# Mutating a minibinder against an XRE family transcriptional regulator from Bacillales

Target sequence: MEKDEMLISDNFGKMLKSLRKKKGLSLEQVASRANLSASYLHRLEKGTRKSPGFTKIIKLAEALKVEPSVLVGVELNSSKSALSISELFFNHTVEHNEEVLDGSTKALLVELIETVLLLKFERDSLDSDLQQLFEIVIDLKKEEQK

Starting binder sequence: GRRRGRRRSRREKRRRLRRIIRQLKRDAVRYKRENPDVPDEIVEEAAAALIAILAFLFLFDDD

In silico complex, binder last:
């Protein structure tokens, strides 16, 4: 096995693979769209190849149908990018008690978290705030019984 | 002073939490009455879960 130092960030390669799989695309499909070899793209995803130049980043963004700024920020070994709560749940496989959460459960969890963070629980809105949260949690408990 | 204000603030937070718990128990009773097709234990588990979430949030609300 060749002794290569990891010269590029695994985050860029992992993001490429995640976006590709989320779009349902094979390595060959993305590589063909971006005018790159499948072998080159595979090495980018594995983190065994240096980050691509700007032109290749633009072609990869077009192939994946994402804004180039998504790839440019990560390509520069940028720090962890911020995710919305919805992106955190829906762009990842999430497990609870060794079960993968389905889309319905993810949607309710996102709604719960965002609602708790939005509501102020002030004296004049407390009853309606609690009723709103209560109905979300009831729906979550119904999903658990499926 | 400030020391008295902090002690009164903690008492107000505990009274607010007790009010929330009572309100959620009333909401649970009402929901069960209005939705007899939903098992009572689902409603009671939802109320308990929400009480726990809010108690955690309010106990860590630091002035």

All structures and effects on binding were computed, and none was measured by experiment.

## Aspartate 27 to threonine, leucine 54 to asparagine

Honestly, the Thr27/Asn54 mutant looked like a step backward in predicted binding. In the parent sequence, Asp27 on the first helix had rested against target Phe134, and Leu54 on the second against target Phe121. The variant had no reliable pose. Putting a polar amide beside an aromatic ring may have been costly, but the two mutations could not be separated. Neither was kept.

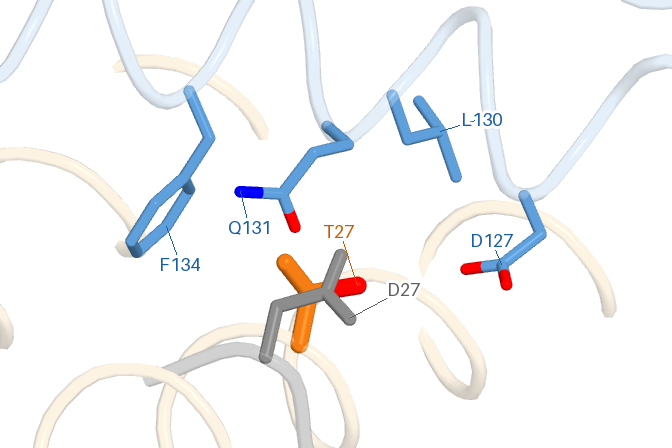
Aspartate 27 to threonine near target Leu130 and Phe134, with the old side chain gray, the new orange and target residues blue. In every panel, a dashed line is a polar contact in that particular model; only those that persist from model to model count as bonds in the text.

## Alanine 28 to tyrosine, leucine 50 to tryptophan

With Tyr28 and Trp50 in the binder, predicted binding went sharply down. Ala28 and Leu50 had met target Phe134 from opposite helices, and Leu50 had also touched target Leu133. No convincing complex emerged, perhaps because two large rings overfilled this space. Both were discarded.

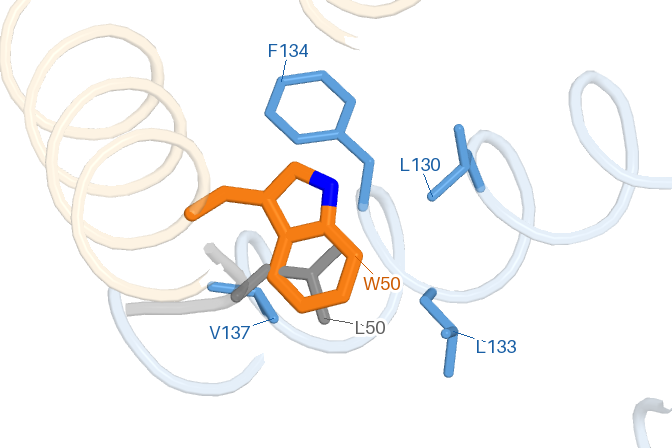
Leucine 50 to tryptophan beside target Leu133 and Phe134.

## Alanine 49 to arginine, leucine 54 to histidine

Checked in silico, the Arg49/His54 variant looked like a major downgrade and was dropped. Its placement on the target was uncertain. Ala49 had only grazed target Val137 and Lys141, so arginine might have brought like charges together. Histidine, like asparagine before it, added polarity where Leu54 had covered target Phe121.

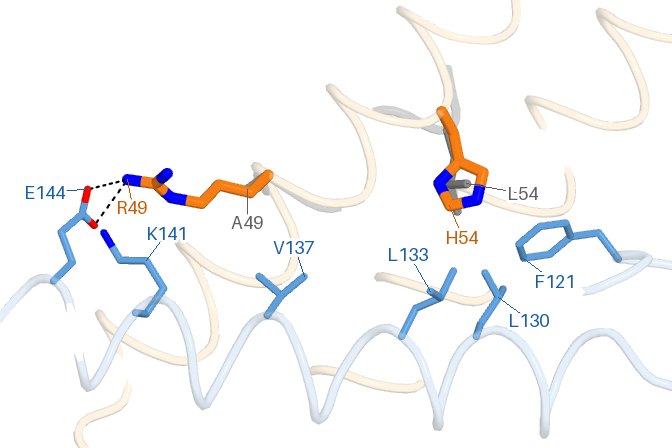
Alanine 49 to arginine and leucine 54 to histidine, with target Phe121, Val137 and Lys141.

## Alanine 46 to glutamate, phenylalanine 58 to aspartate

For Glu46 with Asp58, predicted binding worsened greatly, and the parent sequence stood. Ala46 had nestled against target Phe134, Val137 and Ile138, while Phe58 had met target Phe121. No dependable pose was found. Carboxylates are costly to remove from water, which probably made them poor partners for these hydrophobic surfaces.

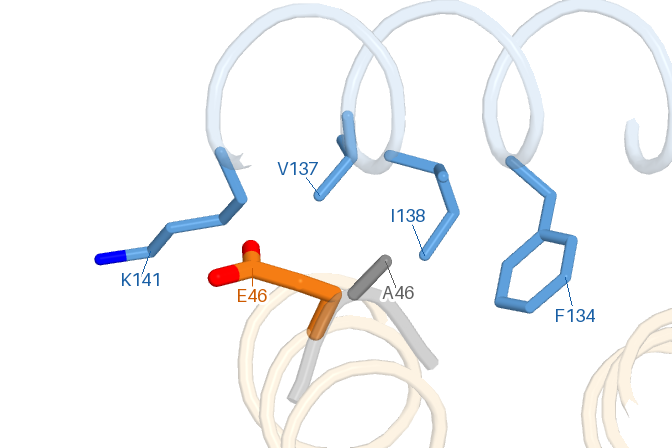
Alanine 46 to glutamate beside target Phe134, Val137 and Ile138.

## Arginine 30 to threonine, phenylalanine 58 to leucine

The modelled interaction of the Thr30/Leu58 variant kept roughly the strength of the parent sequence, which was retained. Arg30 had brushed target Gln131 and Phe58 had lain against target Phe121, but neither replacement made steady contact. Binder Val38 also left target Lys142. These contacts appeared dispensable here.

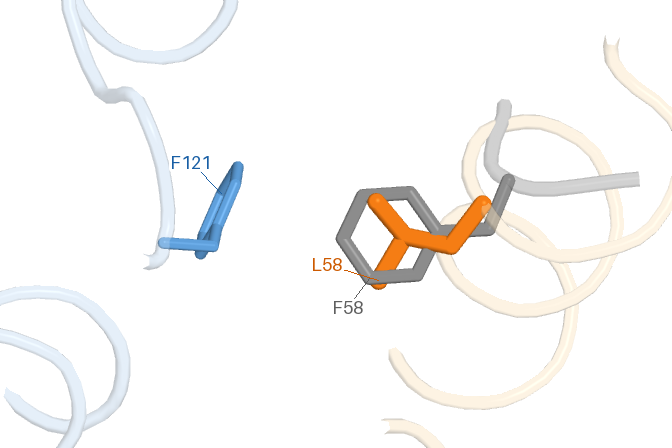
Phenylalanine 58 to leucine near target Phe121.

## Glutamate 45 to isoleucine, alanine 47 to methionine

The Ile45/Met47 mutant looked like a long step backward in the predictions and was rejected. On the second helix, Glu45 had leaned on target Lys141 and Ala47 on target Phe134. Losing an acid beside the lysine was one plausible cost, though without a trustworthy pose the role of methionine remained unclear.

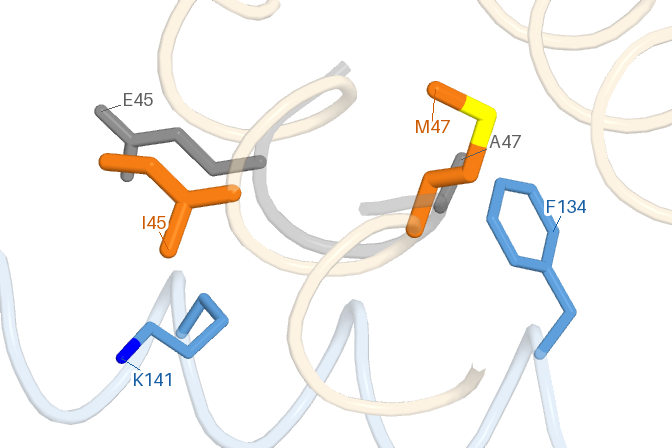
Glutamate 45 to isoleucine and alanine 47 to methionine, with target Phe134 and Lys141.

## Alanine 46 to glutamate, leucine 50 to alanine

When Glu46 was paired with Ala50, expected binding fell steeply, and neither was kept. The complex could not be placed with confidence. Glutamate again took the position facing target Phe134, Val137 and Ile138, while alanine removed most of the side chain that had covered target Leu133 and Phe134. Either could have spoiled the hydrophobic fit.

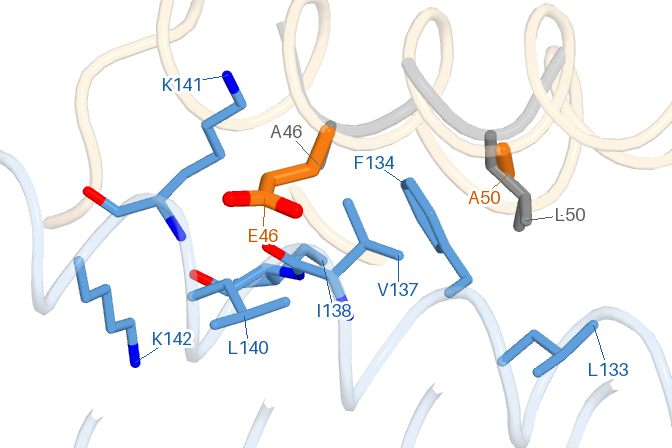
Alanine 46 to glutamate and leucine 50 to alanine, laid onto the parent sequence's pose, near target Leu133, Phe134, Val137 and Ile138.

## Arginine 30 to tyrosine, glutamate 45 to aspartate

In silico, Tyr30 with Asp45 looked like a wash and was not adopted. Tyrosine gave up the faint contact with target Gln131, and binder Arg19 no longer sat close to the similarly charged target Arg123. The shorter aspartate scarcely reached target Lys141 but preserved the negative charge, which may have mattered more than close packing.

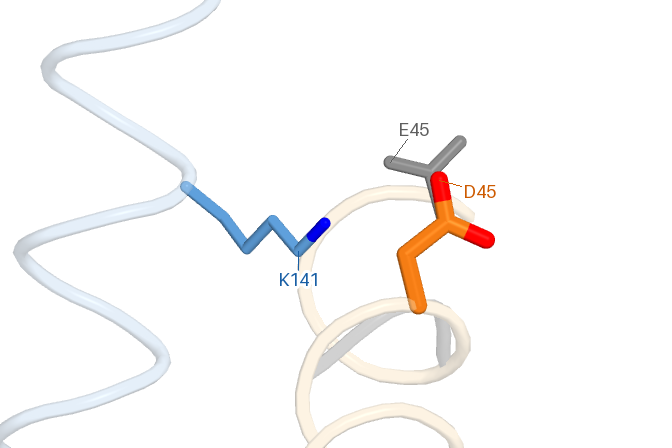
Glutamate 45 to aspartate beside target Lys141.

## Leucine 50 to phenylalanine, leucine 54 to valine

With Phe50 and Val54, computed binding worsened severely, so both leucines stayed. They had covered target Leu133, Phe134 and Phe121, and the variant found no reliable pose. Both replacements were hydrophobic, suggesting that shape mattered too: phenylalanine is bulkier than leucine, while valine is shorter and less favorable in a helix.

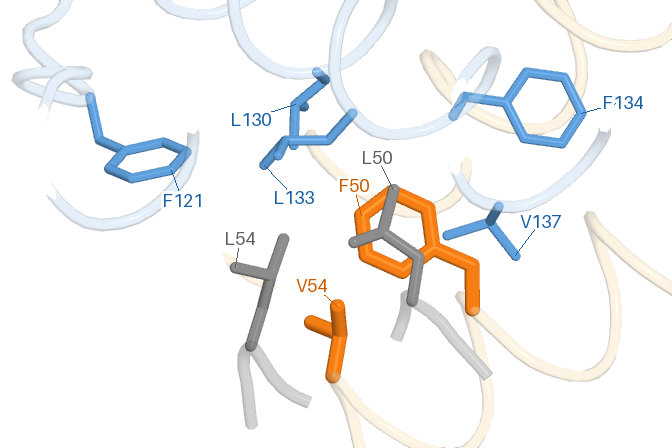
Leucine 50 to phenylalanine and leucine 54 to valine, with target Phe121, Leu133 and Phe134.

## Alanine 28 to glutamate, leucine 54 to phenylalanine

The Glu28/Phe54 variant was predicted to hold about the strength of the parent sequence and did not replace it. Phe54 kept target Phe121 and reached target Leu130 and Leu133, consistent with room for a large hydrophobic group. However, Glu28 only skimmed target Phe134, and binder Phe58 lost target Phe121. Gains and losses may have cancelled.

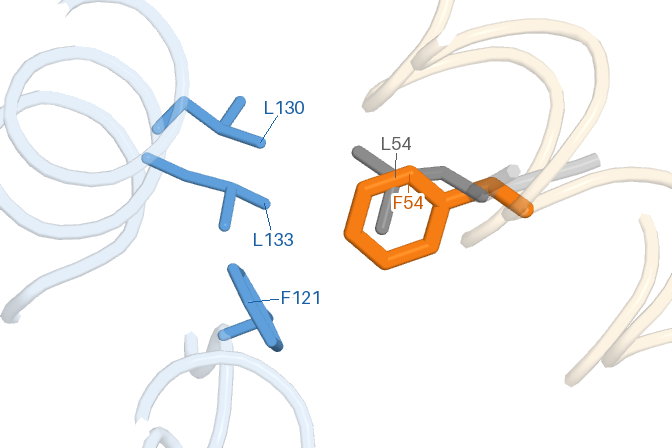
Leucine 54 to phenylalanine among target Phe121, Leu130 and Leu133.

## Arginine 16 to tyrosine, alanine 28 to asparagine

Honestly, the Tyr16/Asn28 mutant looked like a wash in the model, and it was set aside. Arg16 had hydrogen-bonded to the target's loop backbone at Lys120 and Phe121. Tyrosine kept only the latter bond but added packing against target Phe121 and Leu126, possibly an even trade. Asn28 still met target Phe134, while binder Val38 lost target Lys142.

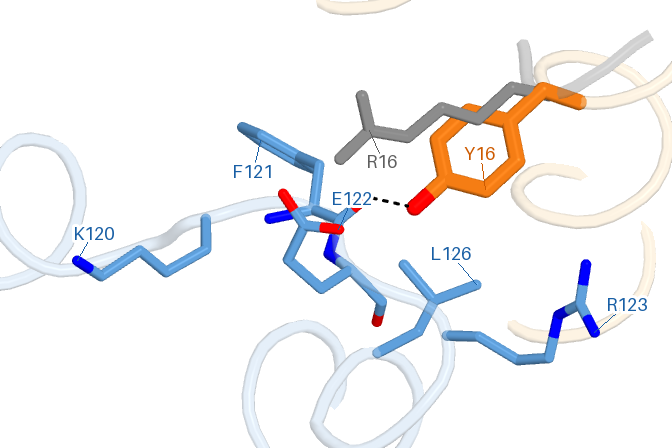
Arginine 16 to tyrosine near target Lys120, Phe121 and Leu126.

## Glutamine 23 to asparagine, arginine 30 to leucine

With Asn23 and Leu30, predicted binding stayed about level, and the parent sequence was unchanged. Gln23 had rested on target Asp127 and Leu130; asparagine hydrogen-bonded to the former and kept the latter. Binder Arg19 gained a salt bridge to target Asp127 and a hydrogen bond to the target Arg123 backbone. Leu30 made no lasting contact, and binder Val38 left target Lys142. The extra polar bonds brought no evident net benefit.

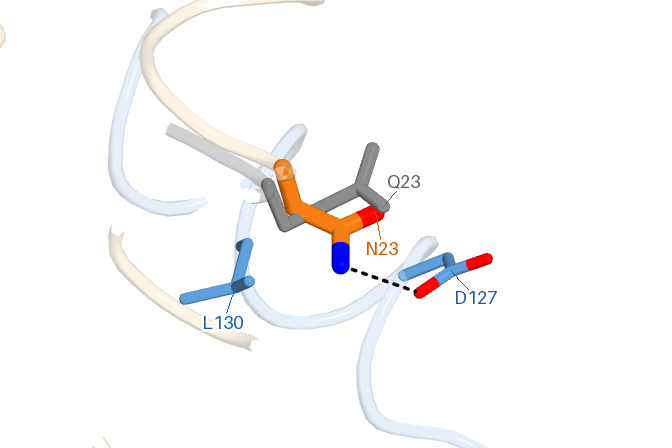
Glutamine 23 to asparagine beside target Asp127 and Leu130.

## Glutamate 45 to valine, alanine 47 to proline

Checked computationally, the Val45/Pro47 variant looked like a heavy downgrade and was discarded. It had no credible pose. Valine removed the acid next to target Lys141. Proline, which lacks a backbone amide hydrogen, may have distorted the second helix where Ala47 had touched target Phe134.

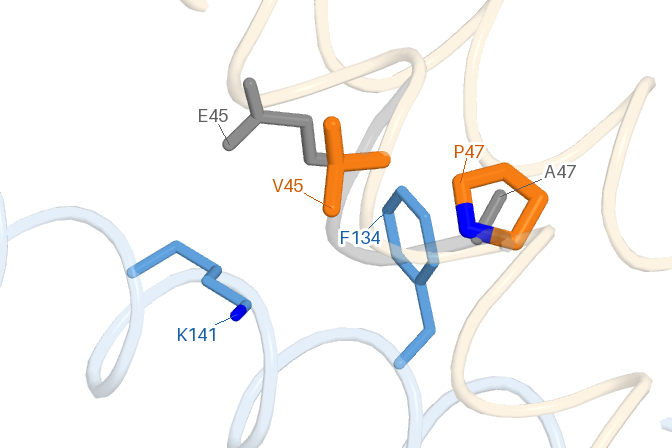
Glutamate 45 to valine and alanine 47 to proline, with target Phe134 and Lys141.

## Aspartate 27 to valine, proline 39 to serine

For Val27 with Ser39, predicted binding improved greatly, and this variant became the parent sequence. Asp27 had packed only against target Phe134, whereas valine also engaged target Leu130 and Gln131. Binder Arg30 gained a salt bridge to target Asp127, binder Gln23 reached target Leu126, and binder Ile42 reached target Ile138.

Replacing a charge with a hydrophobic group on this largely nonpolar patch was the likeliest explanation. Loop position 39 made no steady target contact before or after, although an indirect contribution from serine could not be excluded.

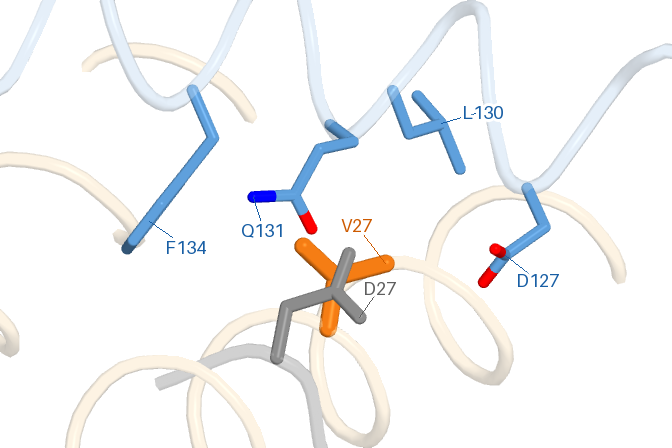
Aspartate 27 to valine among target Asp127, Leu130, Gln131 and Phe134.

## Glutamine 23 to arginine, isoleucine 42 to glutamine

The modelled interaction of the Arg23/Gln42 variant lost much strength against the new parent sequence, and the pair was rejected. Arg23 formed a salt bridge with target Asp127 but gave up target Leu130, and binder Arg30 lost its own bridge to that aspartate. Gln42 hydrogen-bonded to target Gln145 but lost the packing on target Ile138. Binder Leu24 and Val38 also lost contacts, though Tyr31 gained target Glu135. The new polar bonds apparently did not repay the lost packing.

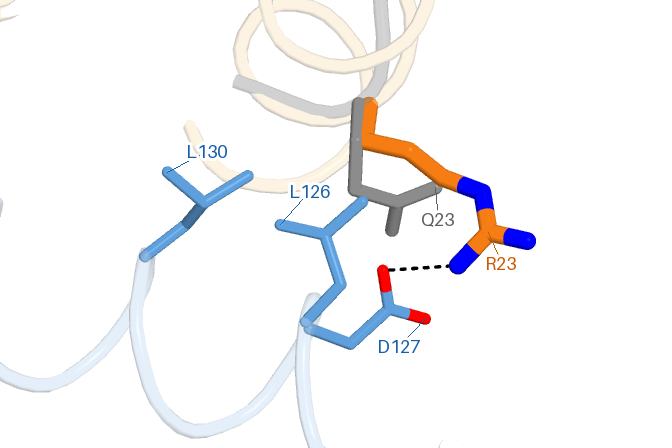
Glutamine 23 to arginine near target Leu126, Asp127 and Leu130.

## Isoleucine 20 to phenylalanine, leucine 57 to arginine

The Phe20/Arg57 mutant looked like a step backward in predicted binding and was not kept. Position 20 retained target Leu126 but exchanged target Leu130 for Phe121, and binder Arg16 lost both backbone hydrogen bonds. Arg57 hardly touched target Val116, against which leucine had packed. The ring's bulk, the charge beside valine, or both may have been responsible.

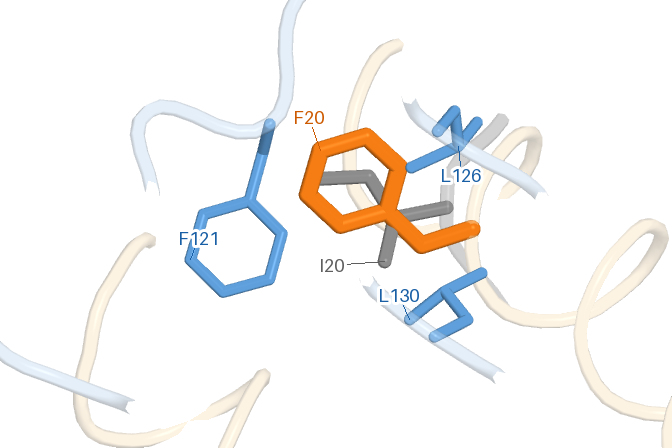
Isoleucine 20 to phenylalanine among target Phe121, Leu126 and Leu130.

## Arginine 30 to glycine, glutamate 45 to leucine

With Gly30 and Leu45, expected binding dropped sharply, and both were discarded. Glycine erased the salt bridge to target Asp127 and the hydrogen bond to target Gln131, and may have loosened the helix. Arg30 had been replaceable earlier, but before it made those bonds. Leu45 still lay against target Lys141 and no longer placed an acid near target Glu144, yet it could not complement the lysine's charge.

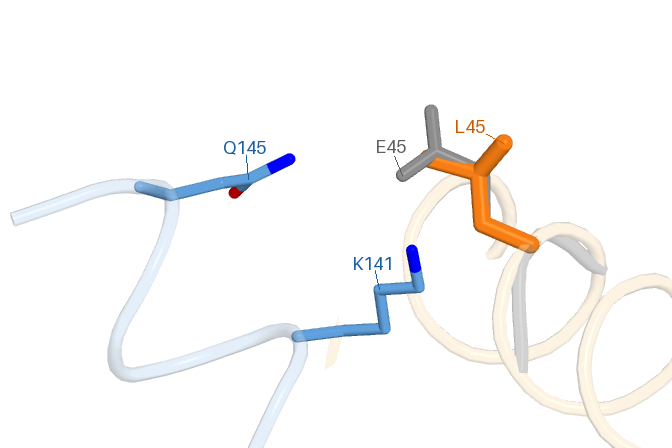
Glutamate 45 to leucine near target Lys141 and Gln145.

## Isoleucine 20 to alanine, alanine 47 to leucine

In silico, Ala20 with Leu47 looked like an upgrade, and both were carried forward. Position 20 now only grazed target Leu126 and Leu130, and position 47 only grazed target Phe134. Binder Arg16 lost its backbone hydrogen bonds, and binder Val43 left target Phe134. Meanwhile, binder Leu24 and Leu54 gained target Leu130, and binder Tyr31 gained target Glu135. The helices may have settled differently around Leu130, since the mutated residues' own contacts did not explain the gain.

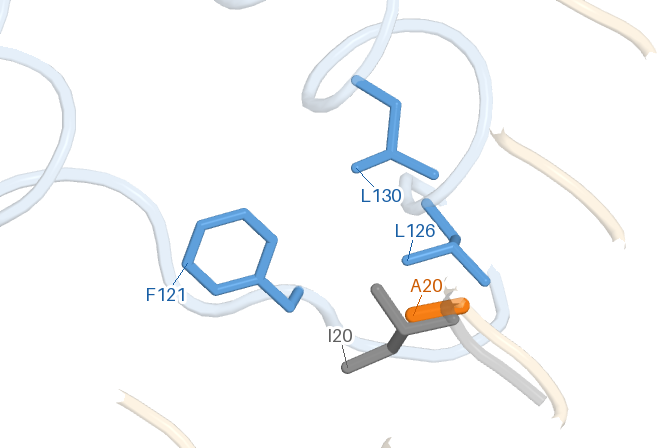
Isoleucine 20 to alanine near target Phe121, Leu126 and Leu130.

## The final sequence and the target's preferences

The best design carried isoleucine 20 to alanine, aspartate 27 to valine, proline 39 to serine and alanine 47 to leucine. It was predicted to bind far better than the starting binder, with a confidently modelled interface.

Final binder sequence: GRRRGRRRSRREKRRRLRRAIRQLKRVAVRYKRENPDVSDEIVEEALAALIAILAFLFLFDDD

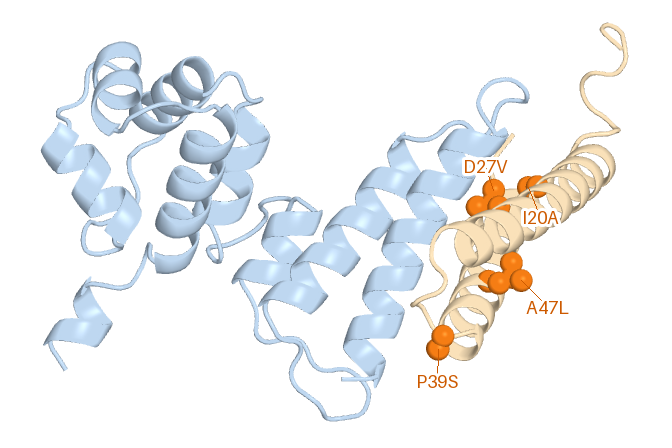
The final complex, with the target pale blue, the binder pale orange and side chains differing from the start as orange spheres.

The predictions favored hydrophobic coverage of target Leu130, Leu133, Phe134, Val137 and Ile138. Binder Leu24, Val27, Ala28 and Tyr31 supplied it from the first helix, and Ile42, Ala46, Leu50 and Leu54 from the second, with Leu57 and Phe58 extending it toward target Val116 and Phe121. The preferred side chains were small at binder positions 20 and 46, valine at 27, leucine at 50, and leucine or phenylalanine at 54. At the polar edge, the models favored Gln23 and Arg30 facing target Asp127, and an acid at 45 beside target Lys141.

Since every mutation came in a pair, the cautions remained inferences. The predictions argued against charge at binder positions 46 and 57, polar or shorter residues at 54, resizing Leu50, hydrophobic replacements at 45, proline or glycine within the helices, and trading hydrophobic packing for extra polar bonds.